# Reshaping a minibinder against a Bacteroides nucleotidyltransferase domain protein

The surface that the binder covered on its target, a nucleotidyltransferase domain protein from Bacteroides, was built from strands, helices and connecting loops. It mixed hydrophobic side chains with charged residues and exposed backbone. The binder was a 78-residue helical miniprotein.

Target sequence: MFLLKKKQMNKILWQQYGLSEINGKRIIDVLSRFSEVQEAVLFGSRAKGNYNRGSDIDIAVKGTISKDVLSALLVAFDETVLPYFVDIVVYGHIKNLALKEHIDRIGVCIYSVP

Starting binder sequence: MKGRSPAFRKAGRRLIEEARRLIARAGPEVRRLAELTIEYAEKGDIFRSLLVVGRLPPSAIDVKRALRNVMIAYQFSN

Here is the predicted structure of the unmutated complex.
């Protein structure tokens, strides 16, 4: 049961997105503390591959994400030693179809609850 | 409707006022990008607001944080 249900989710090649392995682990560690987060998708310039050194980390979260949960998640990212600004959008609240299409087509799933 | 975003709420108005106080002290390029971010957020165009806020330099982190709060308010306003 354990091995068959636990996918190798830490096989993300963070360097493809301009991030070190240590910073990738920090991102996953924050996300994993919130049971309300079912899935997290990296999008924006890092997912497209056209990022620069100072580019933000843009993450779309899926799940039962209230305003209070989103606020707590952002505080948790601010308390983590990441040298990047983290933007988070709640996927289920996105009304712009172009943004949803971008996330669906170009986004990289970086976290998913088994 | 006189061109005002219908998604604007009193909480969002206070957050925009706070961001604009920080913007008033910033250089012209930071001010231009921050105002554009607010305009897109008020329209509910979070995608374009994210693209614009991403162009702000790291030295404008206080402005970026204030704008993030504005964008949060508009994610839950409609």

At the start, binder helix 3 placed F47 against target A98, L99 and H102, and L50 against target F43 and D87. From helix 4, K64 and R68 formed salt bridges with target D56 and D78, respectively, while Q75 and F76 lay near target V90.

All structures and outcomes described here came from computational prediction and assessment of the binding interface, not from measurement. Each round mutated the best design so far and was compared with it.

## Round 1: R68I/F76N

R68I/F76N ranked far lower than the starting design. In helix 4, R68 had touched target L74 and F85, paired with D78 and hydrogen-bonded to the V86 backbone. Binder F76 had rested among target S66, K67, L70, V90 and H93. The variant could not be placed reliably, and the two mutations' effects could not be separated.

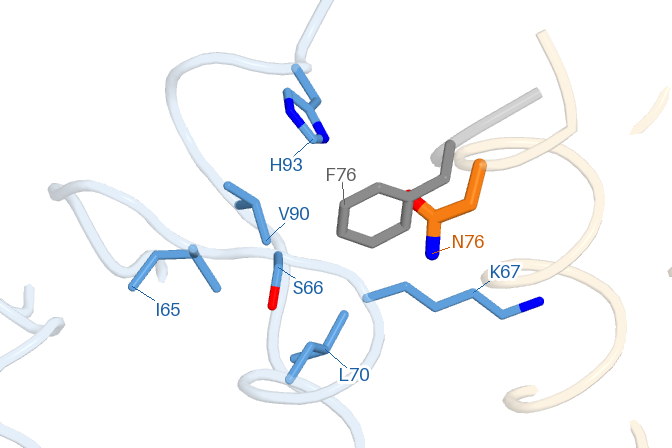
F76N, overlaid on the earlier pose near target K67, L70 and V90, with the old side chain gray, the new one orange and target residues blue. Only one of the repeated predictions is pictured each time, with dashes for its possible hydrogen bonds; the text follows the consensus of the predictions, so the two can differ.

## Round 2: F76I

F76I alone was predicted to diminish binding greatly. No dependable bound arrangement emerged. A shorter, branched side chain was probably a poor substitute for the flat ring beside target L70, V90 and H93, suggesting that hydrophobicity alone was insufficient there.

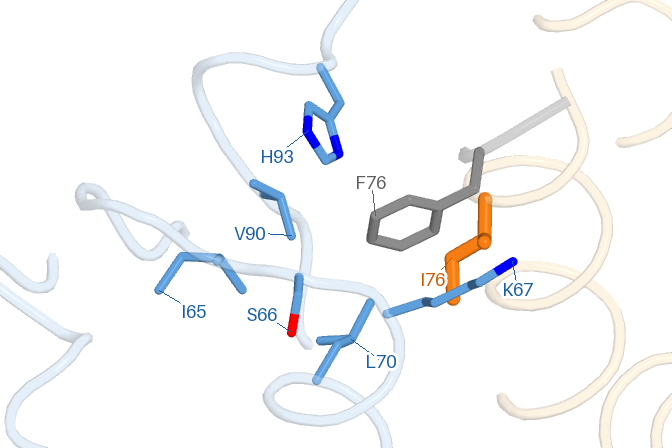
F76I among target S66, K67, L70, V90 and H93.

## Round 3: L50W

With L50W, predicted affinity decreased. The helix 3 leucine had lain against target F43 and D87. The larger indole may have been hard to accommodate, but the variant's placement was too uncertain to establish its contacts.

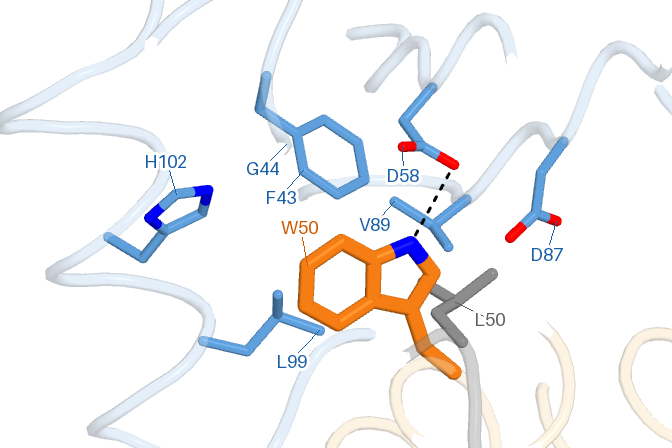
L50W with target F43, D58, D87 and L99.

## Round 4: V52A

V52A ranked higher and was carried forward. Neither valine nor alanine at this helix 3 position made consistent contact with the target, so contacts did not explain the gain. Alanine's greater preference for helices may have helped.

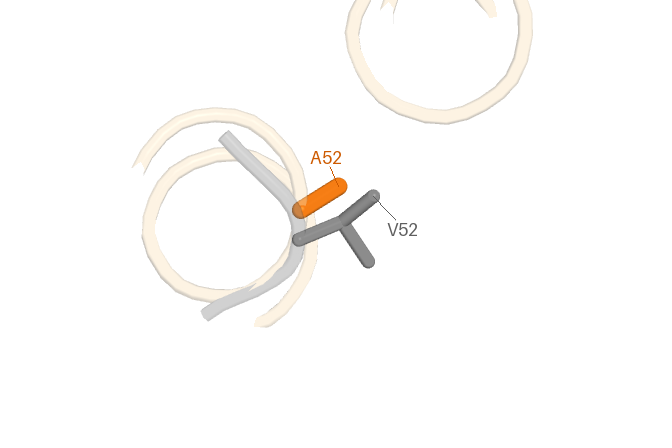
V52A, with no target residue near enough to be drawn.

## Round 5: L67Y

L67Y was predicted to boost binding greatly, and it joined V52A in the best design so far. Neither residue at this helix 4 position steadily touched the target in this comparison, but contacts shifted elsewhere. Binder I46 gained contact with target N96, binder F47 with target H102, and binder G54 formed a hydrogen bond with target D56, backbone to backbone.

Meanwhile, binder R65 lost a salt bridge to target D78, and binder I72 left target L70 and L74. The tyrosine may have acted indirectly, altering how the helices sat on the surface.

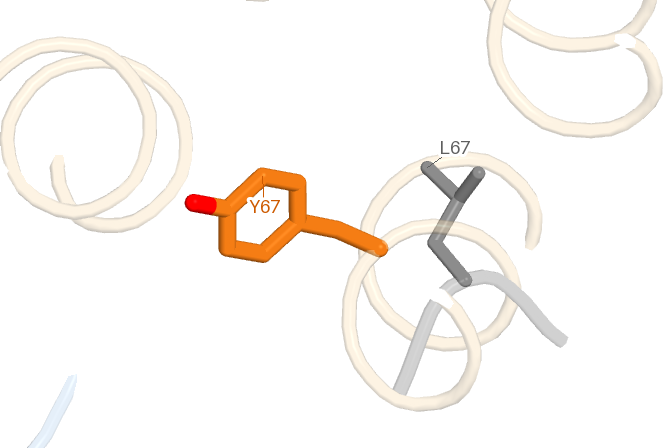
L67Y, shown without target residues because none lay close enough.

## Round 6: Y74D

Y74D left predicted affinity about the same and was not kept. The helix 4 tyrosine had hydrogen-bonded to the backbone of target K95 and N96, whereas aspartate bonded to K95 through its own backbone. Binder I46 and I72 lost contact with target L99 and K67, respectively, and binder R4 came near the like-charged target K95. The tyrosine side chain appeared dispensable.

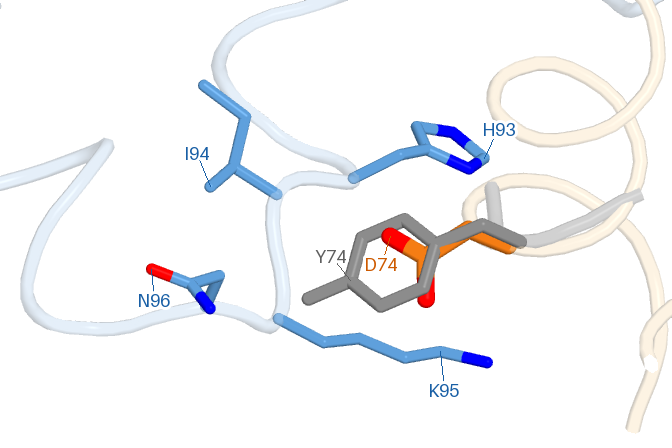
Y74D beside target H93, I94, K95 and N96.

## Round 7: L50W/Y74D

L50W/Y74D was a poorer predicted binder. Leucine had touched target F43, while tryptophan also reached G44, D58, L99 and H102 and hydrogen-bonded to D58. Binder D74 again bonded to target K95, but binder I46 lost target N96 and L99.

Since Y74D alone had been neutral, the tryptophan was the likely cause, in agreement with round 3. Its wider reach may have come at the expense of neighboring contacts.

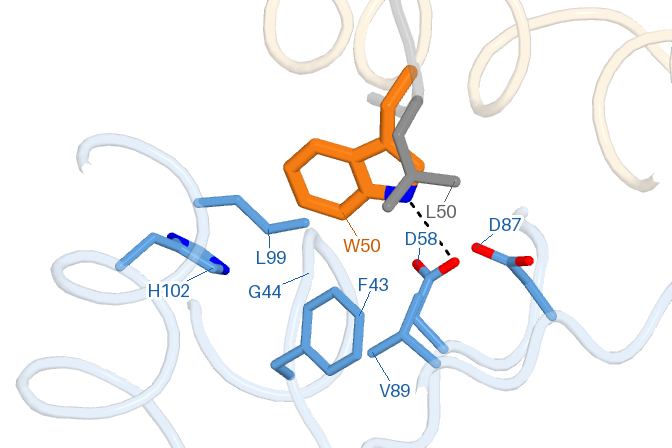
L50W among target F43, G44, D58, L99 and H102.

## Round 8: Q75I

Q75I was computed to be highly unfavorable. This helix 4 glutamine had lain against target V89 and H93, hydrogen-bonding to the V90 backbone and, through its own backbone, to H93. The variant had no trustworthy docked position. Isoleucine lacks an amide, so it probably left the target's exposed strand backbone without a partner.

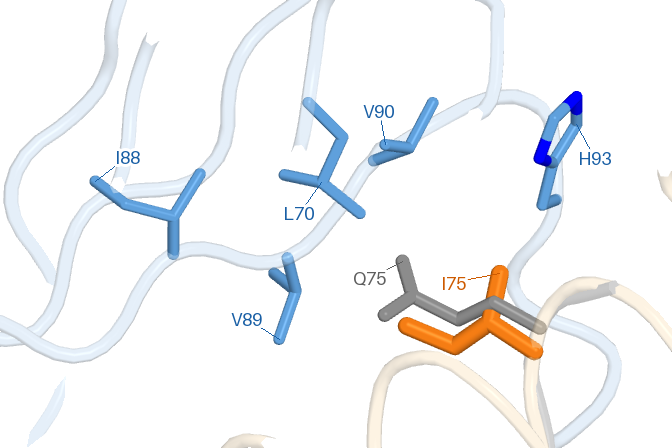
Q75I near target I88, V89, V90 and H93.

## Round 9: R55M/F76Y

Predicted affinity decreased sharply with R55M/F76Y. In helix 3, R55 had made a backbone hydrogen bond to target N52, whereas methionine had no lasting contact, and the neighboring G54 lost its bond to target D56. Binder Y76 gained hydrogen bonds to the backbone of target I65 and S66 but gave up phenylalanine's contact with V90. Either mutation, or both, could have been responsible.

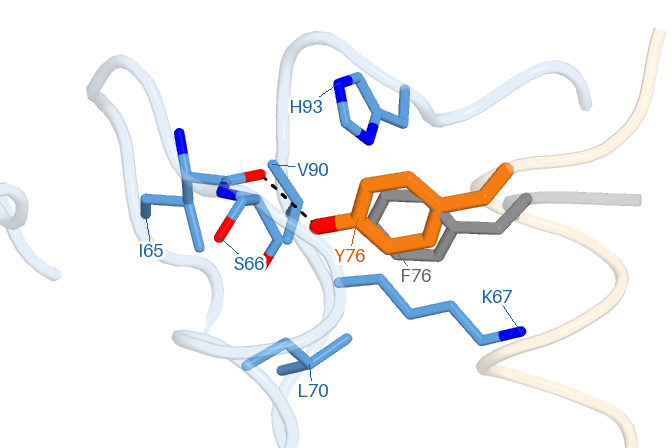
F76Y with target I65, S66, K67, L70, V90 and H93.

## Round 10: I46Y

I46Y ranked far lower. The helix 3 isoleucine had nestled against target N96 and L99, while tyrosine made no persistent target contact. Binder R65 also lost target F85. The long, rigid ring may have fitted this site poorly.

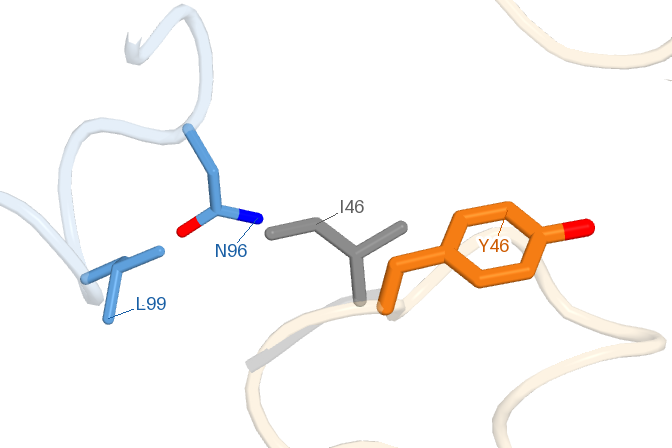
I46Y beside target N96 and L99.

## Round 11: F76D

F76D was predicted to diminish binding. Aspartate formed a salt bridge with target K67 but lost the ring's contacts with S66, L70, V90 and H93. Binder Q75 also lost its backbone bond to target H93. A charge pair apparently could not make up for leaving this partly hydrophobic patch uncovered.

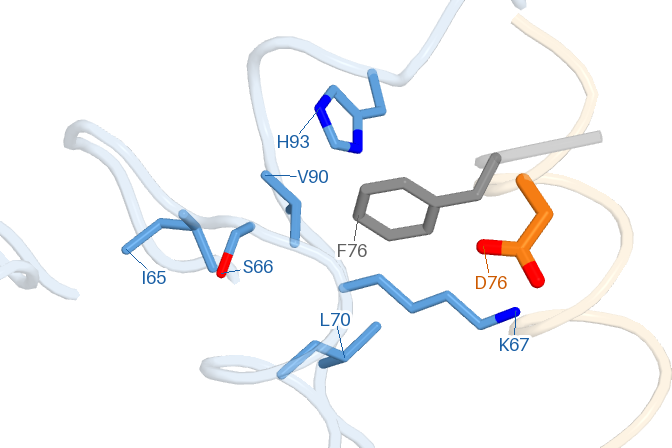
F76D near target K67, L70, V90 and H93.

## Round 12: K64F/Y74H

K64F/Y74H made a much poorer predicted binder. Binder K64 had paired with target D56 and leaned on F85, while binder Y74 had bonded to the backbone of target K95 and N96. The new contacts could not be modelled with confidence. Losing the salt bridge was a plausible cause, given that position 74 had tolerated aspartate, but neither mutation was tested alone.

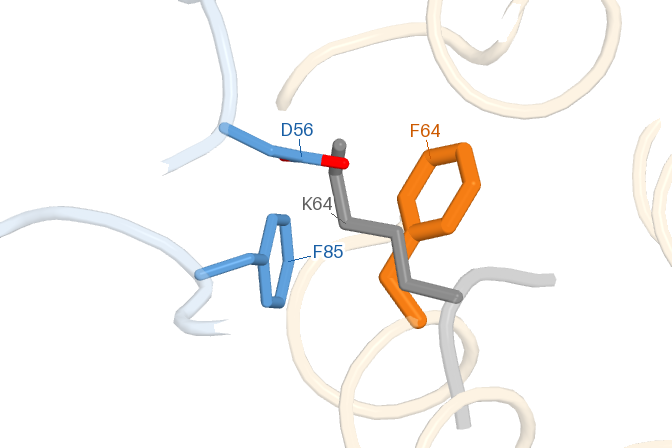
K64F next to target D56 and F85.

## Round 13: S49L/Y74D

With S49L/Y74D, predicted affinity increased, and both mutations were carried forward alongside V52A and L67Y. Position 49 in helix 3 had no stable target contact before or after, and D74 again replaced tyrosine's bonds with a backbone bond to target K95. Elsewhere, binder L50 gained target L99 as binder I46 lost it, and binder Y67 now touched and hydrogen-bonded to target D87.

Y74D alone had been neutral in the same design, which pointed to S49L, by itself or in combination. Leucine may have stabilized the helix or adjusted the binder's internal packing.

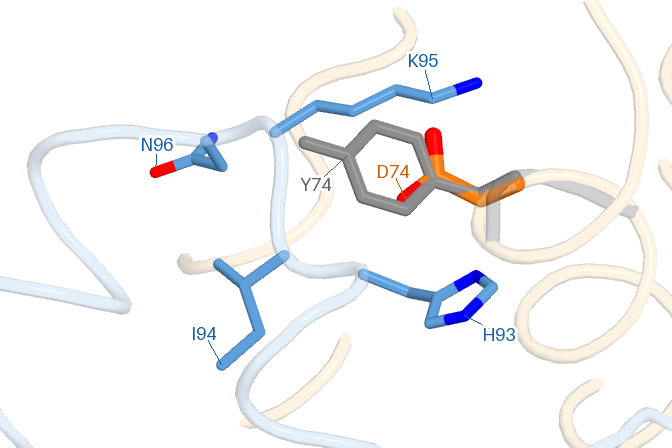
Y74D with target H93, I94, K95 and N96.

## Round 14: F47L/N78E

F47L/N78E ranked about level with the best design so far and was not adopted. Leucine preserved phenylalanine's contacts with target A98, L99 and H102, although binder L50 lost target L99. At the binder's C-terminus, N78 had only grazed target K95, and glutamate found no regular partner. Position 47 seemed not to require an aromatic ring.

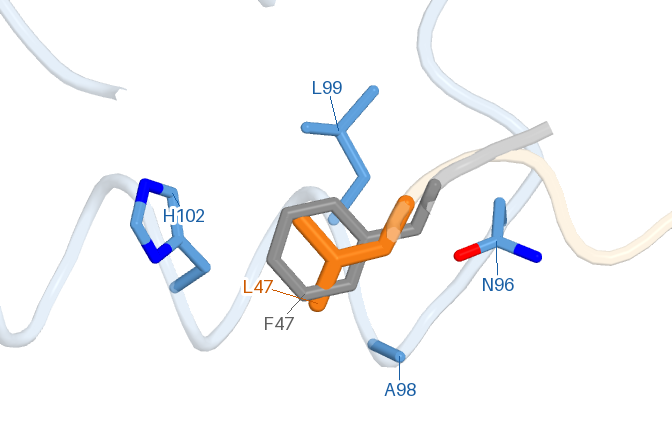
F47L against target A98, L99 and H102.

## Round 15: I46R/F47V

I46R/F47V was computed to be unfavorable. Arginine made fuller contact with target N96 than isoleucine had, while valine kept target A98 and H102 but lost L99. Binder L50 also lost target L99, and binder Y67 lost its hydrogen bond to target D87. Poorer coverage of L99 may have outweighed new contacts elsewhere, although neither mutation was isolated.

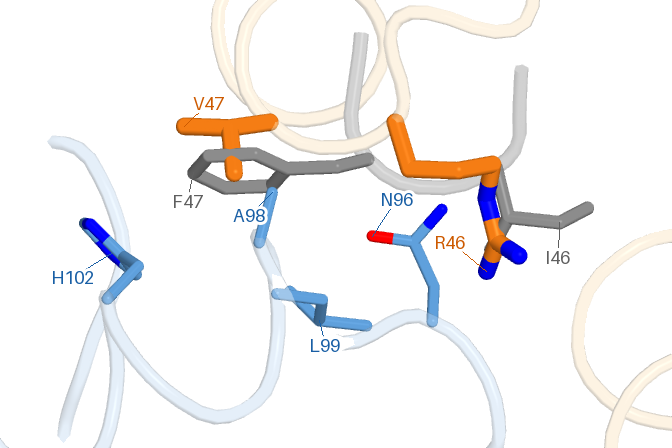
I46R and F47V near target N96, A98, L99 and H102.

## Round 16: L56G/R68K

L56G/R68K was predicted to diminish binding substantially. Lysine retained the salt bridge to target D78 but lacked arginine's contacts with L74 and F85. Binder loop position 56 merely brushed target G54 before and after, while binder P58 lost contact with that residue. Reduced packing, a more flexible glycine loop or both could have explained the drop.

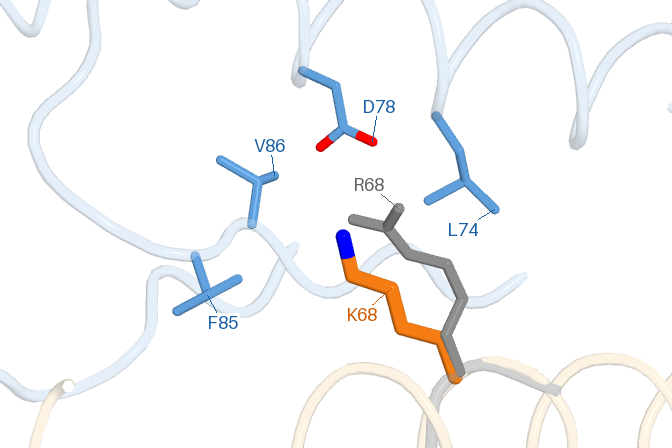
R68K among target L74, D78, F85 and V86.

## Round 17: F47S

F47S ranked lower. Serine still touched target A98 and L99 but no longer reached H102. Binder L50 lost target L99, and binder R55 lost its bond to target N52. A small polar side chain probably covered this helical patch less well than phenylalanine or leucine.

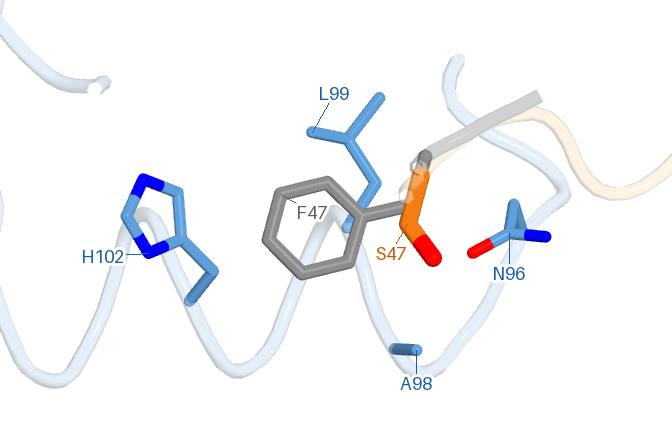
F47S beside target A98, L99 and H102.

## Round 18: F76W

F76W was computed to be roughly neutral and was not retained. Tryptophan met the same target residues as phenylalanine: S66, K67, L70, V90 and H93. Binder S77 gained a hydrogen bond to target K95, while binder L50 and I72 lost target L99 and K67, respectively. The site apparently had room for a larger aromatic side chain without rewarding it.

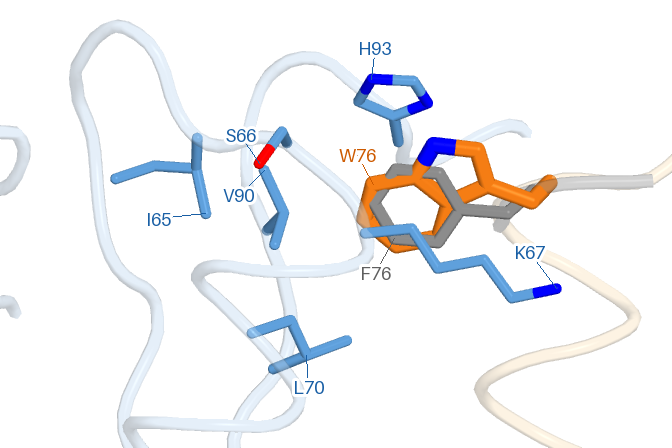
F76W among target S66, K67, L70, V90 and H93.

## The final design: S49L/V52A/L67Y/Y74D

The best design overall came from round 13. It ranked far higher than the start, and its interface was predicted with confidence.

Final binder sequence: MKGRSPAFRKAGRRLIEEARRLIARAGPEVRRLAELTIEYAEKGDIFRLLLAVGRLPPSAIDVKRAYRNVMIADQFSN

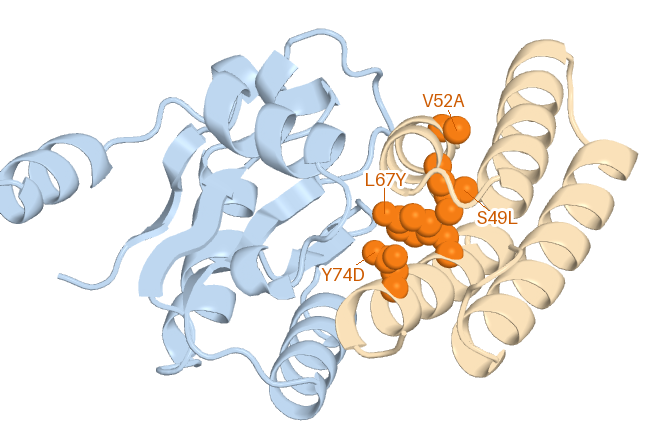
The whole final complex, with the target pale blue, the binder pale orange and the side chains changed by S49L/V52A/L67Y/Y74D as orange spheres.

## What this target wanted from a binder

On binder helix 4, the predictions favored phenylalanine or tryptophan at position 76, covering the patch around target L70, V90 and H93, and glutamine at 75, bonding to the target's strand backbone. They also supported keeping binder K64 and R68, which paired with target D56 and D78 while lying against F85, although that evidence came only from double mutations.

On helix 3, they favored a sizeable hydrophobic residue, phenylalanine or leucine, at position 47 against target A98, L99 and H102, together with leucine at binder position 50 and isoleucine at 46. The predicted gains came with L49, A52 and Y67, all at binder positions that initially lacked steady target contact, probably by adjusting how the existing interface was presented. Position 74 accepted either tyrosine or aspartate.

The predictions argued against isoleucine or aspartate at binder position 76, isoleucine at 75, serine at 47, and bulky aromatics at 46 or 50. Extra contacts did not guarantee a higher rank: the favored designs kept the main interface side chains and refined the helices that carried them.